# Substitutions in a minibinder against a purine catabolism regulator

The target was a purine catabolism regulator from Paenibacillaceae, possibly a single domain of it.

Target sequence: MRLEPASNKETEEEPLPREWKALFAQIPRESMNGYVEQVLGPLMPCHPGHPRAKLSLRESNERRQREELLLTLETLIACDGQINELANRLYIHRNTAAYRIEKLEKLLGLQLKQTDSLLRLKLAFVFRRLLSEEERDARTDGNR

Starting binder: SPSGESKEEILEILKDRAPFQLSAGSKGEIERAYRELAAVAQSDASEAEFEAKFRELARRLGAEEAIGQLDFFLEIFRAYKAN

This is the structural model for those sequences.
């Protein structure tokens, strides 16, 4: 019998608490988008631009940095603010993780050790996830 | 460069990028790493010499994961030399 690959959990997301799903279902989509834009805007300027246009070196660098910082932030929240686990999950040195956190704090104007900051950011990622799931569900229904 | 970045702008991108790829060290070590890469780019060094310097810095700083970003650093070097 062939040895199967190790079990993989990269596609599994933690379920939201049931009380959050019920409460958030009452929030208008525009309000969720506005909150995400207000909190994560410095990290998520998404310009639909010309898909065939080549990015300048500066634009390519800015996009790469933004993607790295956003991934770092989302992972930090999933690690409950624990920098060593963040570094392990991202396969980066602890000093690299600390540097990115410092840059995130300056960009967002938040102290990422504070519970209030992590809560504000967690909520923004939850709304972003819910908005994304609604778009996928709408497209699936429309394909019927 | 055809995209319009000046040599100075390209070095600023190198400086901004270096901390993300080589930031295993102290702030002083990171700043020195940038200066070493910039000095190689500003010299008559070849692309191979720039790559060798990048790999030396990554190993020395314990930031060998940065080698996965080598292609973008080579793009920066090429843009600098083309301008």
């Amino acid at each position: 019998m062939r040895l199967e690959p190790a079990s993989n959990k990269e596609t599994e997301e933690e379920p939201l608490p049931r009380e959050w799903k019920a409460l958030f279902a009452q929030i208008p989509r525009e309000s969720m988008n506005g909150y995400v834009e207000q909190v994560l805007g410095p990290l998520m300027p998404c310009h639909p631009g010309h898909p065939r246009a080549k990015l300048s070196l500066r634009e390519s660098n800015e996009r790469r940095q933004r993607e790295e910082l956003l991934l770092t932030l989302e992972t930090l929240i999933a690690c409950d603010g624990q920098i060593n686990e963040l570094a392990n999950r991202l396969y980066i040195h602890r000093n690299t993780a600390a540097y990115r956190i410092e840059k995130l704090e300056k960009l967002l104007g938040l102290q990422l050790k504070q519970t209030d900051s992590l809560l504000r950011l967690k909520l923004a990622f939850v709304f972003r996830r819910l908005l994304s799931e609604e778009e996928r569900d709408a497209r699936t229904d429309g394909n019927r | 460069s055809p995209s319009g970045e000046s040599k100075e702008e390209i070095l600023e991108i190198l400086k901004d990028r270096a901390p993300f790829q080589l930031s295993a060290g102290s702030k002083g070590e990171i700043e020195r790493a940038y200066r070493e890469l910039a000095a190689v780019a500003q010299s008559d060094a070849s692309e191979a010499e720039f790559e060798a310097k990048f790999r030396e810095l990554a190993r020395r700083l314990g930031a060998e994961e940065a080698i996965g970003q080598l292609d973008f650093f080579l793009e920066i070097f090429r843009a600098y030399k083309a301008n």

Every structure and every shift in binding described here came from computation, not experiment.

## S23N and A24Y

The first mutant, S23N with A24Y, left predicted affinity about the same. In this binder loop, N23 made new hydrogen bonds to the backbone of target N95 and T96. Y24 gained one to target H93 but lost alanine's backbone bond to N95. The starting design remained the parent sequence, the best so far.

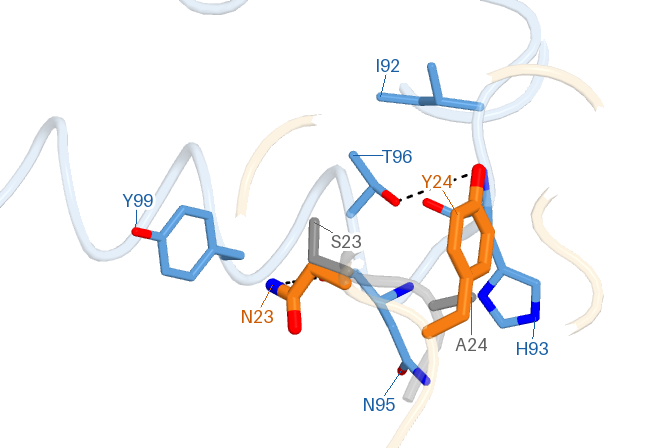
S23N and A24Y beside target I92, H93, N95, T96 and Y99, with old side chains gray, new ones orange and target residues blue. Throughout, dashed lines are the polar contacts of just the one model drawn; the text counts only contacts that most of the models share.

## D16S and P19E

Together, D16S and P19E were predicted to boost binding. In the binder's first helix, S16 kept a hydrogen bond to target N61 but lost aspartate's links to Q65 and K103, while E19 only grazed target Y99, where proline had rested. Replacing proline may have relaxed the helix, although neither substitution was tested alone. Both entered the parent sequence.

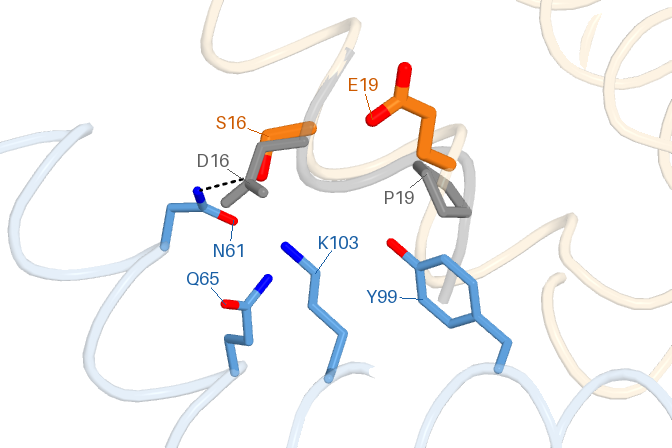
D16S and P19E with target N61, Q65, Y99 and K103.

## E19P and E65P

With E19P and E65P, predicted affinity was much lower. P19 again rested on target Y99, but P65, in the fourth helix, lost glutamate's contact with target I92, and binder A24 lost its backbone bonds to target N95 and T96. Proline cannot donate a helical hydrogen bond, so either substitution may have distorted the binder.

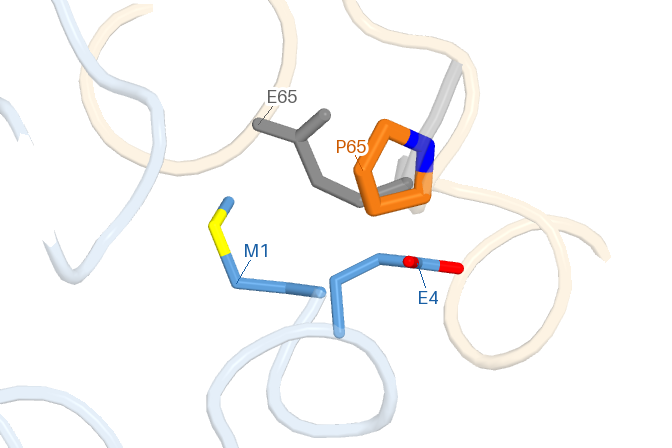
E65P near target M1 and E4, with the old binder superimposed on the new pose.

## E65S

E65S alone made little difference to predicted binding. Glutamate had lain against target I92, whereas serine only brushed Y91 and I92. That packing therefore seemed dispensable, and the parent sequence kept E65.

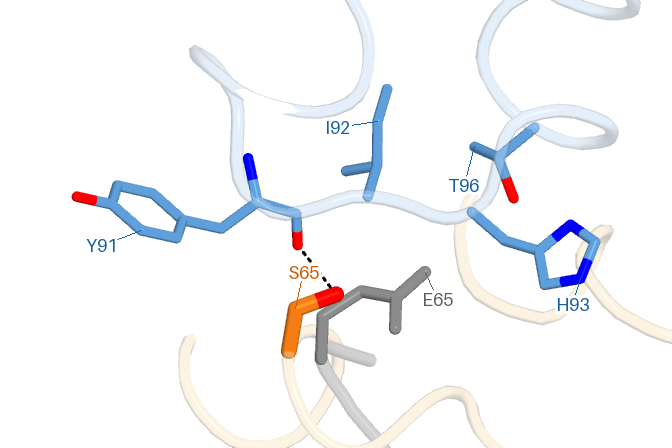
E65S beside target Y91, I92, H93 and T96.

## S23Y and I76L

Pairing S23Y with I76L gave a predicted affinity close to that of the parent sequence. Y23 kept serine's contact with target Y99 and added contacts with N95 and T96. L76, like isoleucine, touched target L57, although binder I10 no longer did. Gains and losses may have cancelled, and neither substitution was retained.

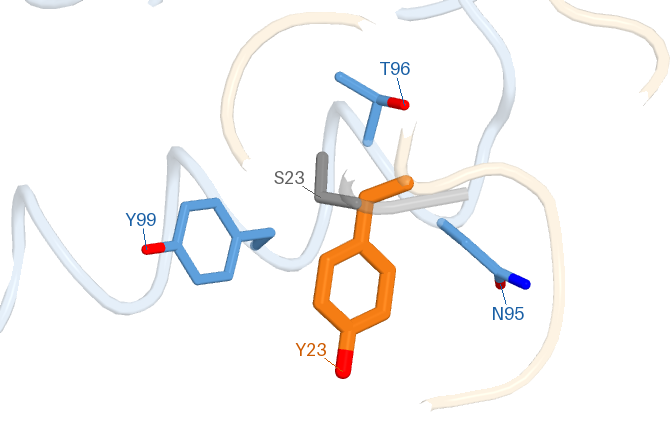
S23Y with target N95, T96 and Y99.

## S3L

Predicted binding held steady with S3L, which was not carried forward. Serine, in the binder's opening loop, had scarcely reached target S56 and L57, and leucine found no lasting partner for its hydrophobic side chain.

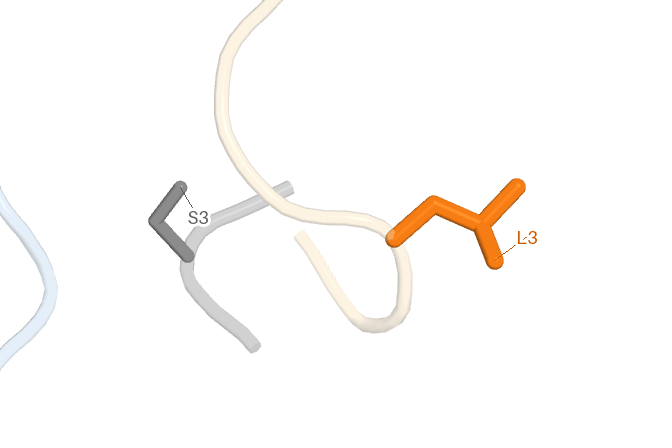
S3L, with the old binder superimposed on the new pose and no target residue near enough to draw.

## F20V and Q21I

The F20V and Q21I mutant was predicted to diminish binding sharply. From the first helix, F20 had nestled among target Q65, E68, L69, Y99 and R100, while binder Q21 hydrogen-bonded to E68. Both replacements only skimmed the target. Valine was probably too small to fill the ring's place, although this pair could not separate the two losses.

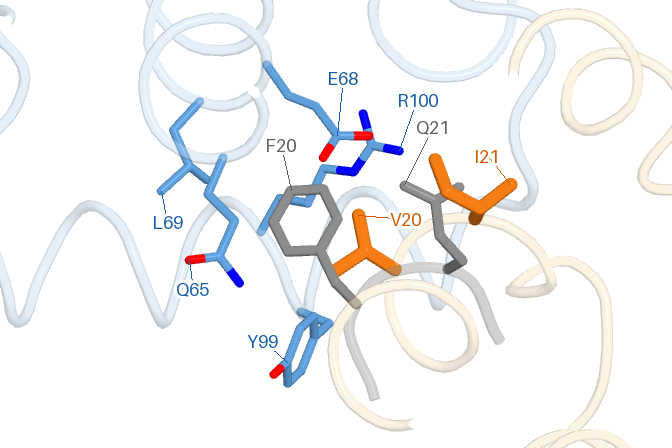
F20V and Q21I among target Q65, E68, L69, Y99 and R100.

## S16Q

S16Q had no clear effect on predicted affinity. Glutamine hydrogen-bonded to target N61 just as serine had, suggesting that either neutral polar side chain served here. Serine stayed in the parent sequence.

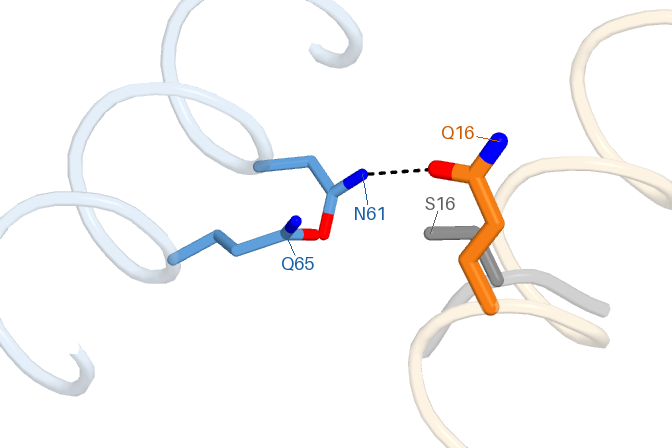
S16Q beside target N61 and Q65.

## R17N and S23L

Combining R17N with S23L lowered predicted affinity. N17 preserved arginine's hydrogen bond to target N61 but gave up its salt bridge to E68. L23 stayed against target Y99 and gained backbone bonds to T96, as binder A24 lost its own bond to that residue. The missing salt bridge was one possible cause, and the rearranged loop contacts were another.

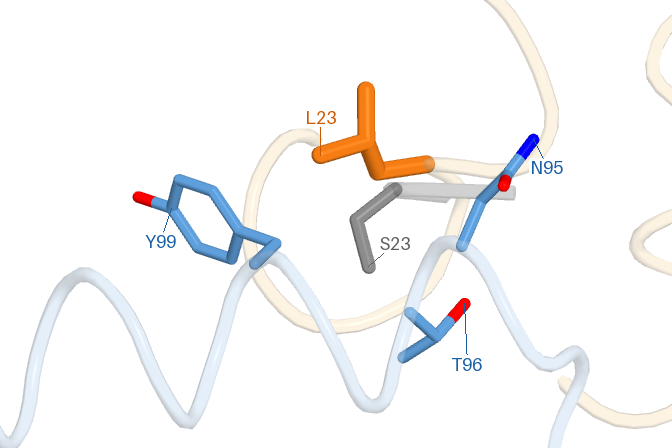
S23L with target N95, T96 and Y99.

## S3W and E5Y

Two aromatic substitutions in the opening loop, S3W and E5Y, left predicted binding essentially unchanged. W3 made no stable contact. Y5 traded glutamate's hold on target L57 for packing against R58 and a hydrogen bond to S56, apparently an even exchange. Neither was kept.

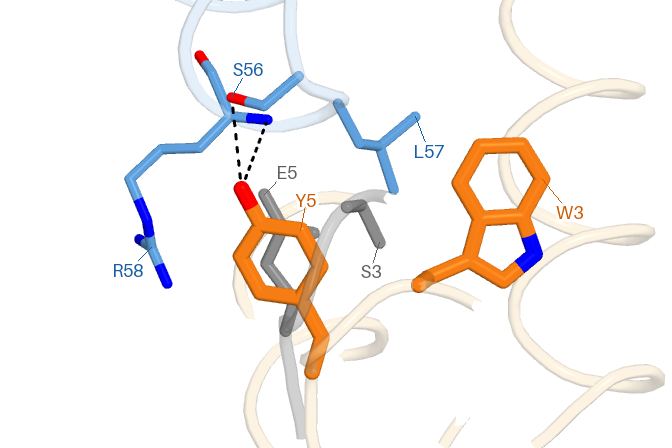
S3W and E5Y with target S56, L57 and R58.

## F72L and I76W

In the fourth helix, F72L and I76W roughly matched the parent sequence in predicted affinity and were not adopted. F72 had spanned target L57, S60, N61 and R64; leucine reached only R64, and W76 largely let go of L57. New contacts elsewhere, including binder A79 against target L57, may have compensated.

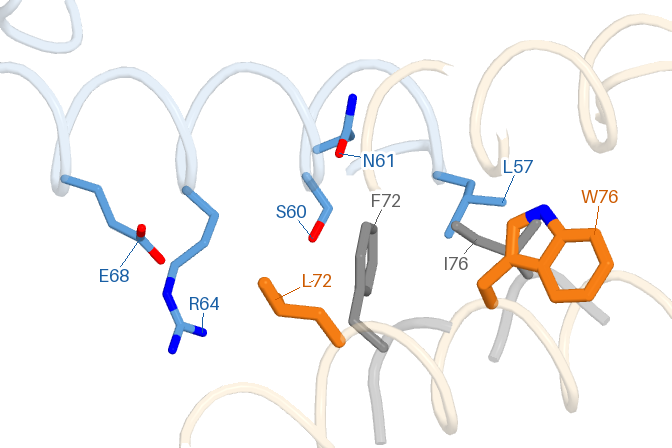
F72L and I76W beside target L57, S60, N61, R64 and E68.

## R17N and Q69N

When R17N was paired with Q69N, predicted affinity was higher. N17 again kept the bond to target N61 and lost the salt bridge to E68. This time, however, binder N69 hydrogen-bonded to E68 from the fourth helix, where glutamine had hardly engaged it. A replacement partner for that carboxylate might explain the contrast with the earlier R17N mutant, though so might the absence of S23L. Both substitutions joined the parent sequence.

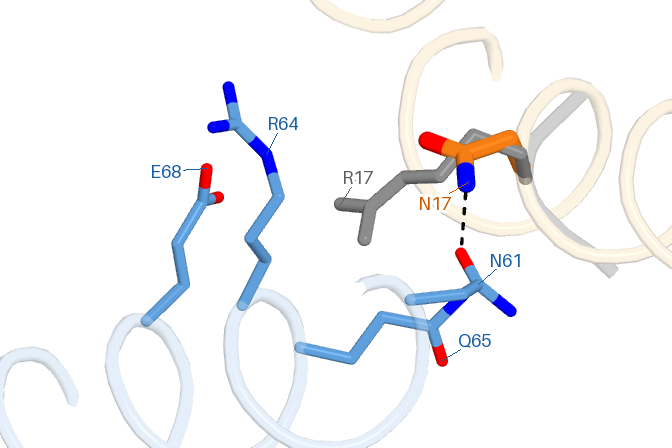
R17N with target N61, R64, Q65 and E68.

## A24V and D71N

A24V together with D71N was predicted to diminish binding. Valine reproduced alanine's contacts with target H93 and N95, whereas neutralizing binder D71, in the fourth helix, removed a salt bridge to target R64. The lost charge offered the more visible explanation, but a branched residue in the loop could also have contributed.

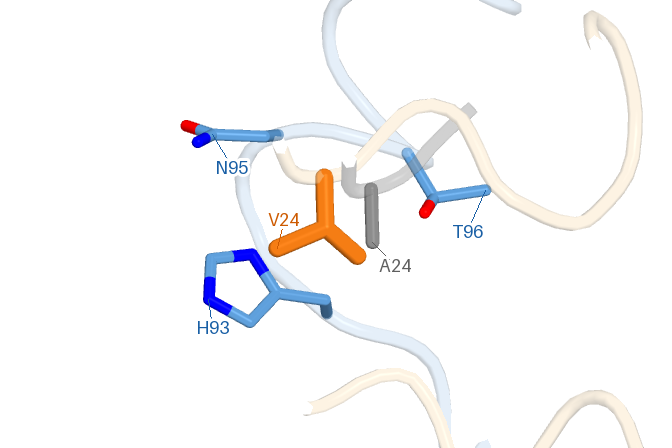
A24V beside target H93, N95 and T96.

## S23E and A24T

For the loop mutant carrying S23E and A24T, predicted affinity was lower. E23 remained on target Y99 and added backbone bonds to T96, while T24 retained alanine's contacts with target H93 and N95. These contacts did not account for the decline.

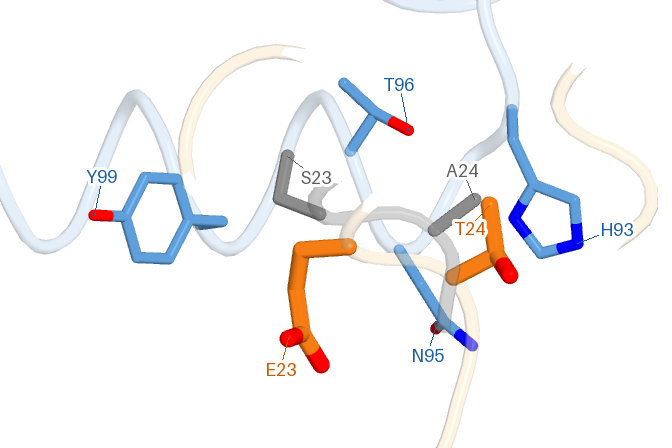
S23E and A24T with target H93, N95, T96 and Y99.

## Q21S

Q21S scarcely altered predicted binding, and the parent sequence kept glutamine. The shorter serine lost the hydrogen bond to target E68 at no evident cost. This pointed toward F20V as the main problem in the earlier F20V and Q21I mutant, although that binder had lacked N69 as another partner for E68.

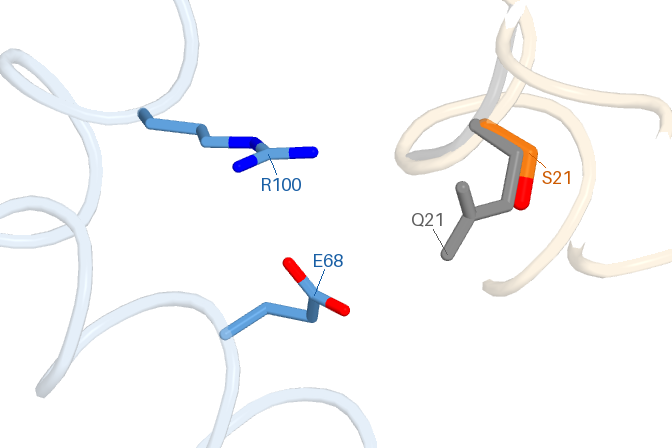
Q21S near target E68 and R100.

## A58I

The single substitution A58I was predicted to boost binding and became part of the parent sequence. Neither alanine nor isoleucine at this third-helix position made steady contact with the target. Elsewhere, binder S16 gained a backbone bond to target Q65, and binder N17 lost its bond to target N61. The larger side chain perhaps adjusted the binder's internal packing, but the contacts left the cause unresolved.

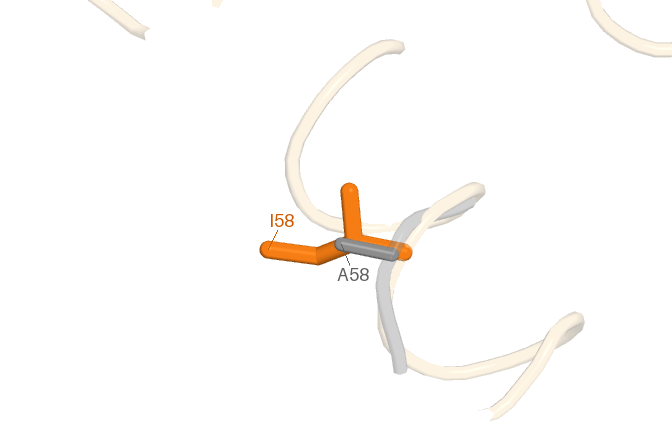
A58I, with no target residue close enough to show.

## S23H and F72Q

S23H plus F72Q brought a steep fall in predicted affinity. H23 still lay against target Y99 and also touched T96, but Q72 retained only target R64 from phenylalanine's broad footprint. Leucine had shed the same contacts without penalty alongside I76W, so the footprint alone was no explanation. Glutamine's polarity, the histidine, or hydrogen bonds lost by binder S16 and A24 may have mattered.

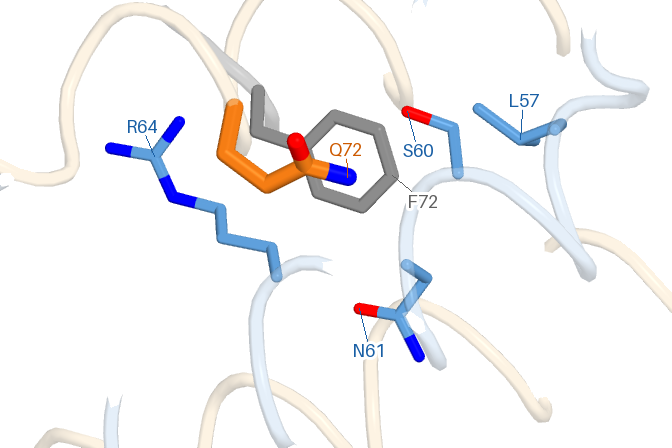
F72Q beside target L57, S60, N61 and R64.

## E5Y and E65K

E5Y combined with E65K was predicted to diminish binding greatly. Y5 spread across target S56, L57 and R58, losing glutamate's bond to the L57 backbone. K65 touched target Y91 and I92 but lacked the hydrogen bond that E65 by then made to target T96. Because E5Y had been tolerated in an earlier mutant, suspicion fell on the charge reversal, though it was never tested alone.

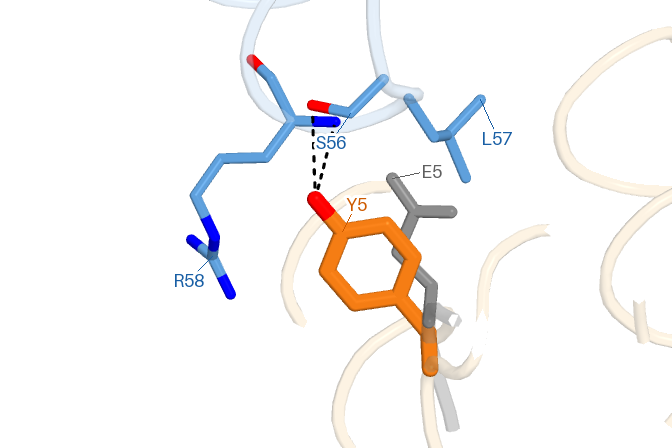
E5Y with target S56, L57 and R58.

## The final design and what the predictions favored

The best design was the A58I mutant, which also carried D16S, R17N, P19E and Q69N. Its predicted affinity was far higher than that of the starting binder, and its interface was modelled with confidence.

Final binder: SPSGESKEEILEILKSNAEFQLSAGSKGEIERAYRELAAVAQSDASEAEFEAKFRELIRRLGAEEAIGNLDFFLEIFRAYKAN

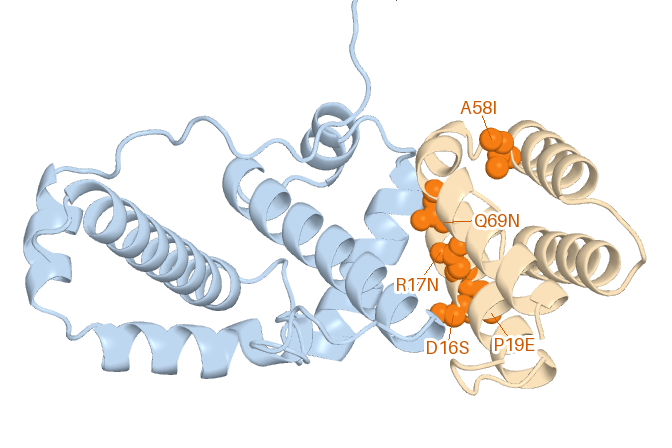
The final complex, with the target pale blue, the binder pale orange and side chains that differ from the start as orange spheres.

So what did this target want? The predictions favored two hydrophobic anchors. One was the aromatic binder F20, set among target Q65, E68, L69, Y99, R100 and K103. The other was a cluster of binder I10, I13, F72 and I76 around target L57, with position 72 best kept nonpolar.

Around these anchors, they favored a neutral hydrogen-bonding residue at binder position 16, facing target N61, together with glutamate instead of proline at 19. Asparagines at 17 and 69 helped as a pair, and isoleucine at 58 helped without steady target contact. Binder S23 and A24 sufficed beside target H93, N95, T96 and Y99, and larger residues there or in the opening loop brought no predicted gain.

The changes to avoid, all inferred from paired substitutions, were shrinking binder F20, making position 72 polar, putting proline in the helices, placing lysine at 65, and possibly neutralizing D71 or using valine or threonine at 24.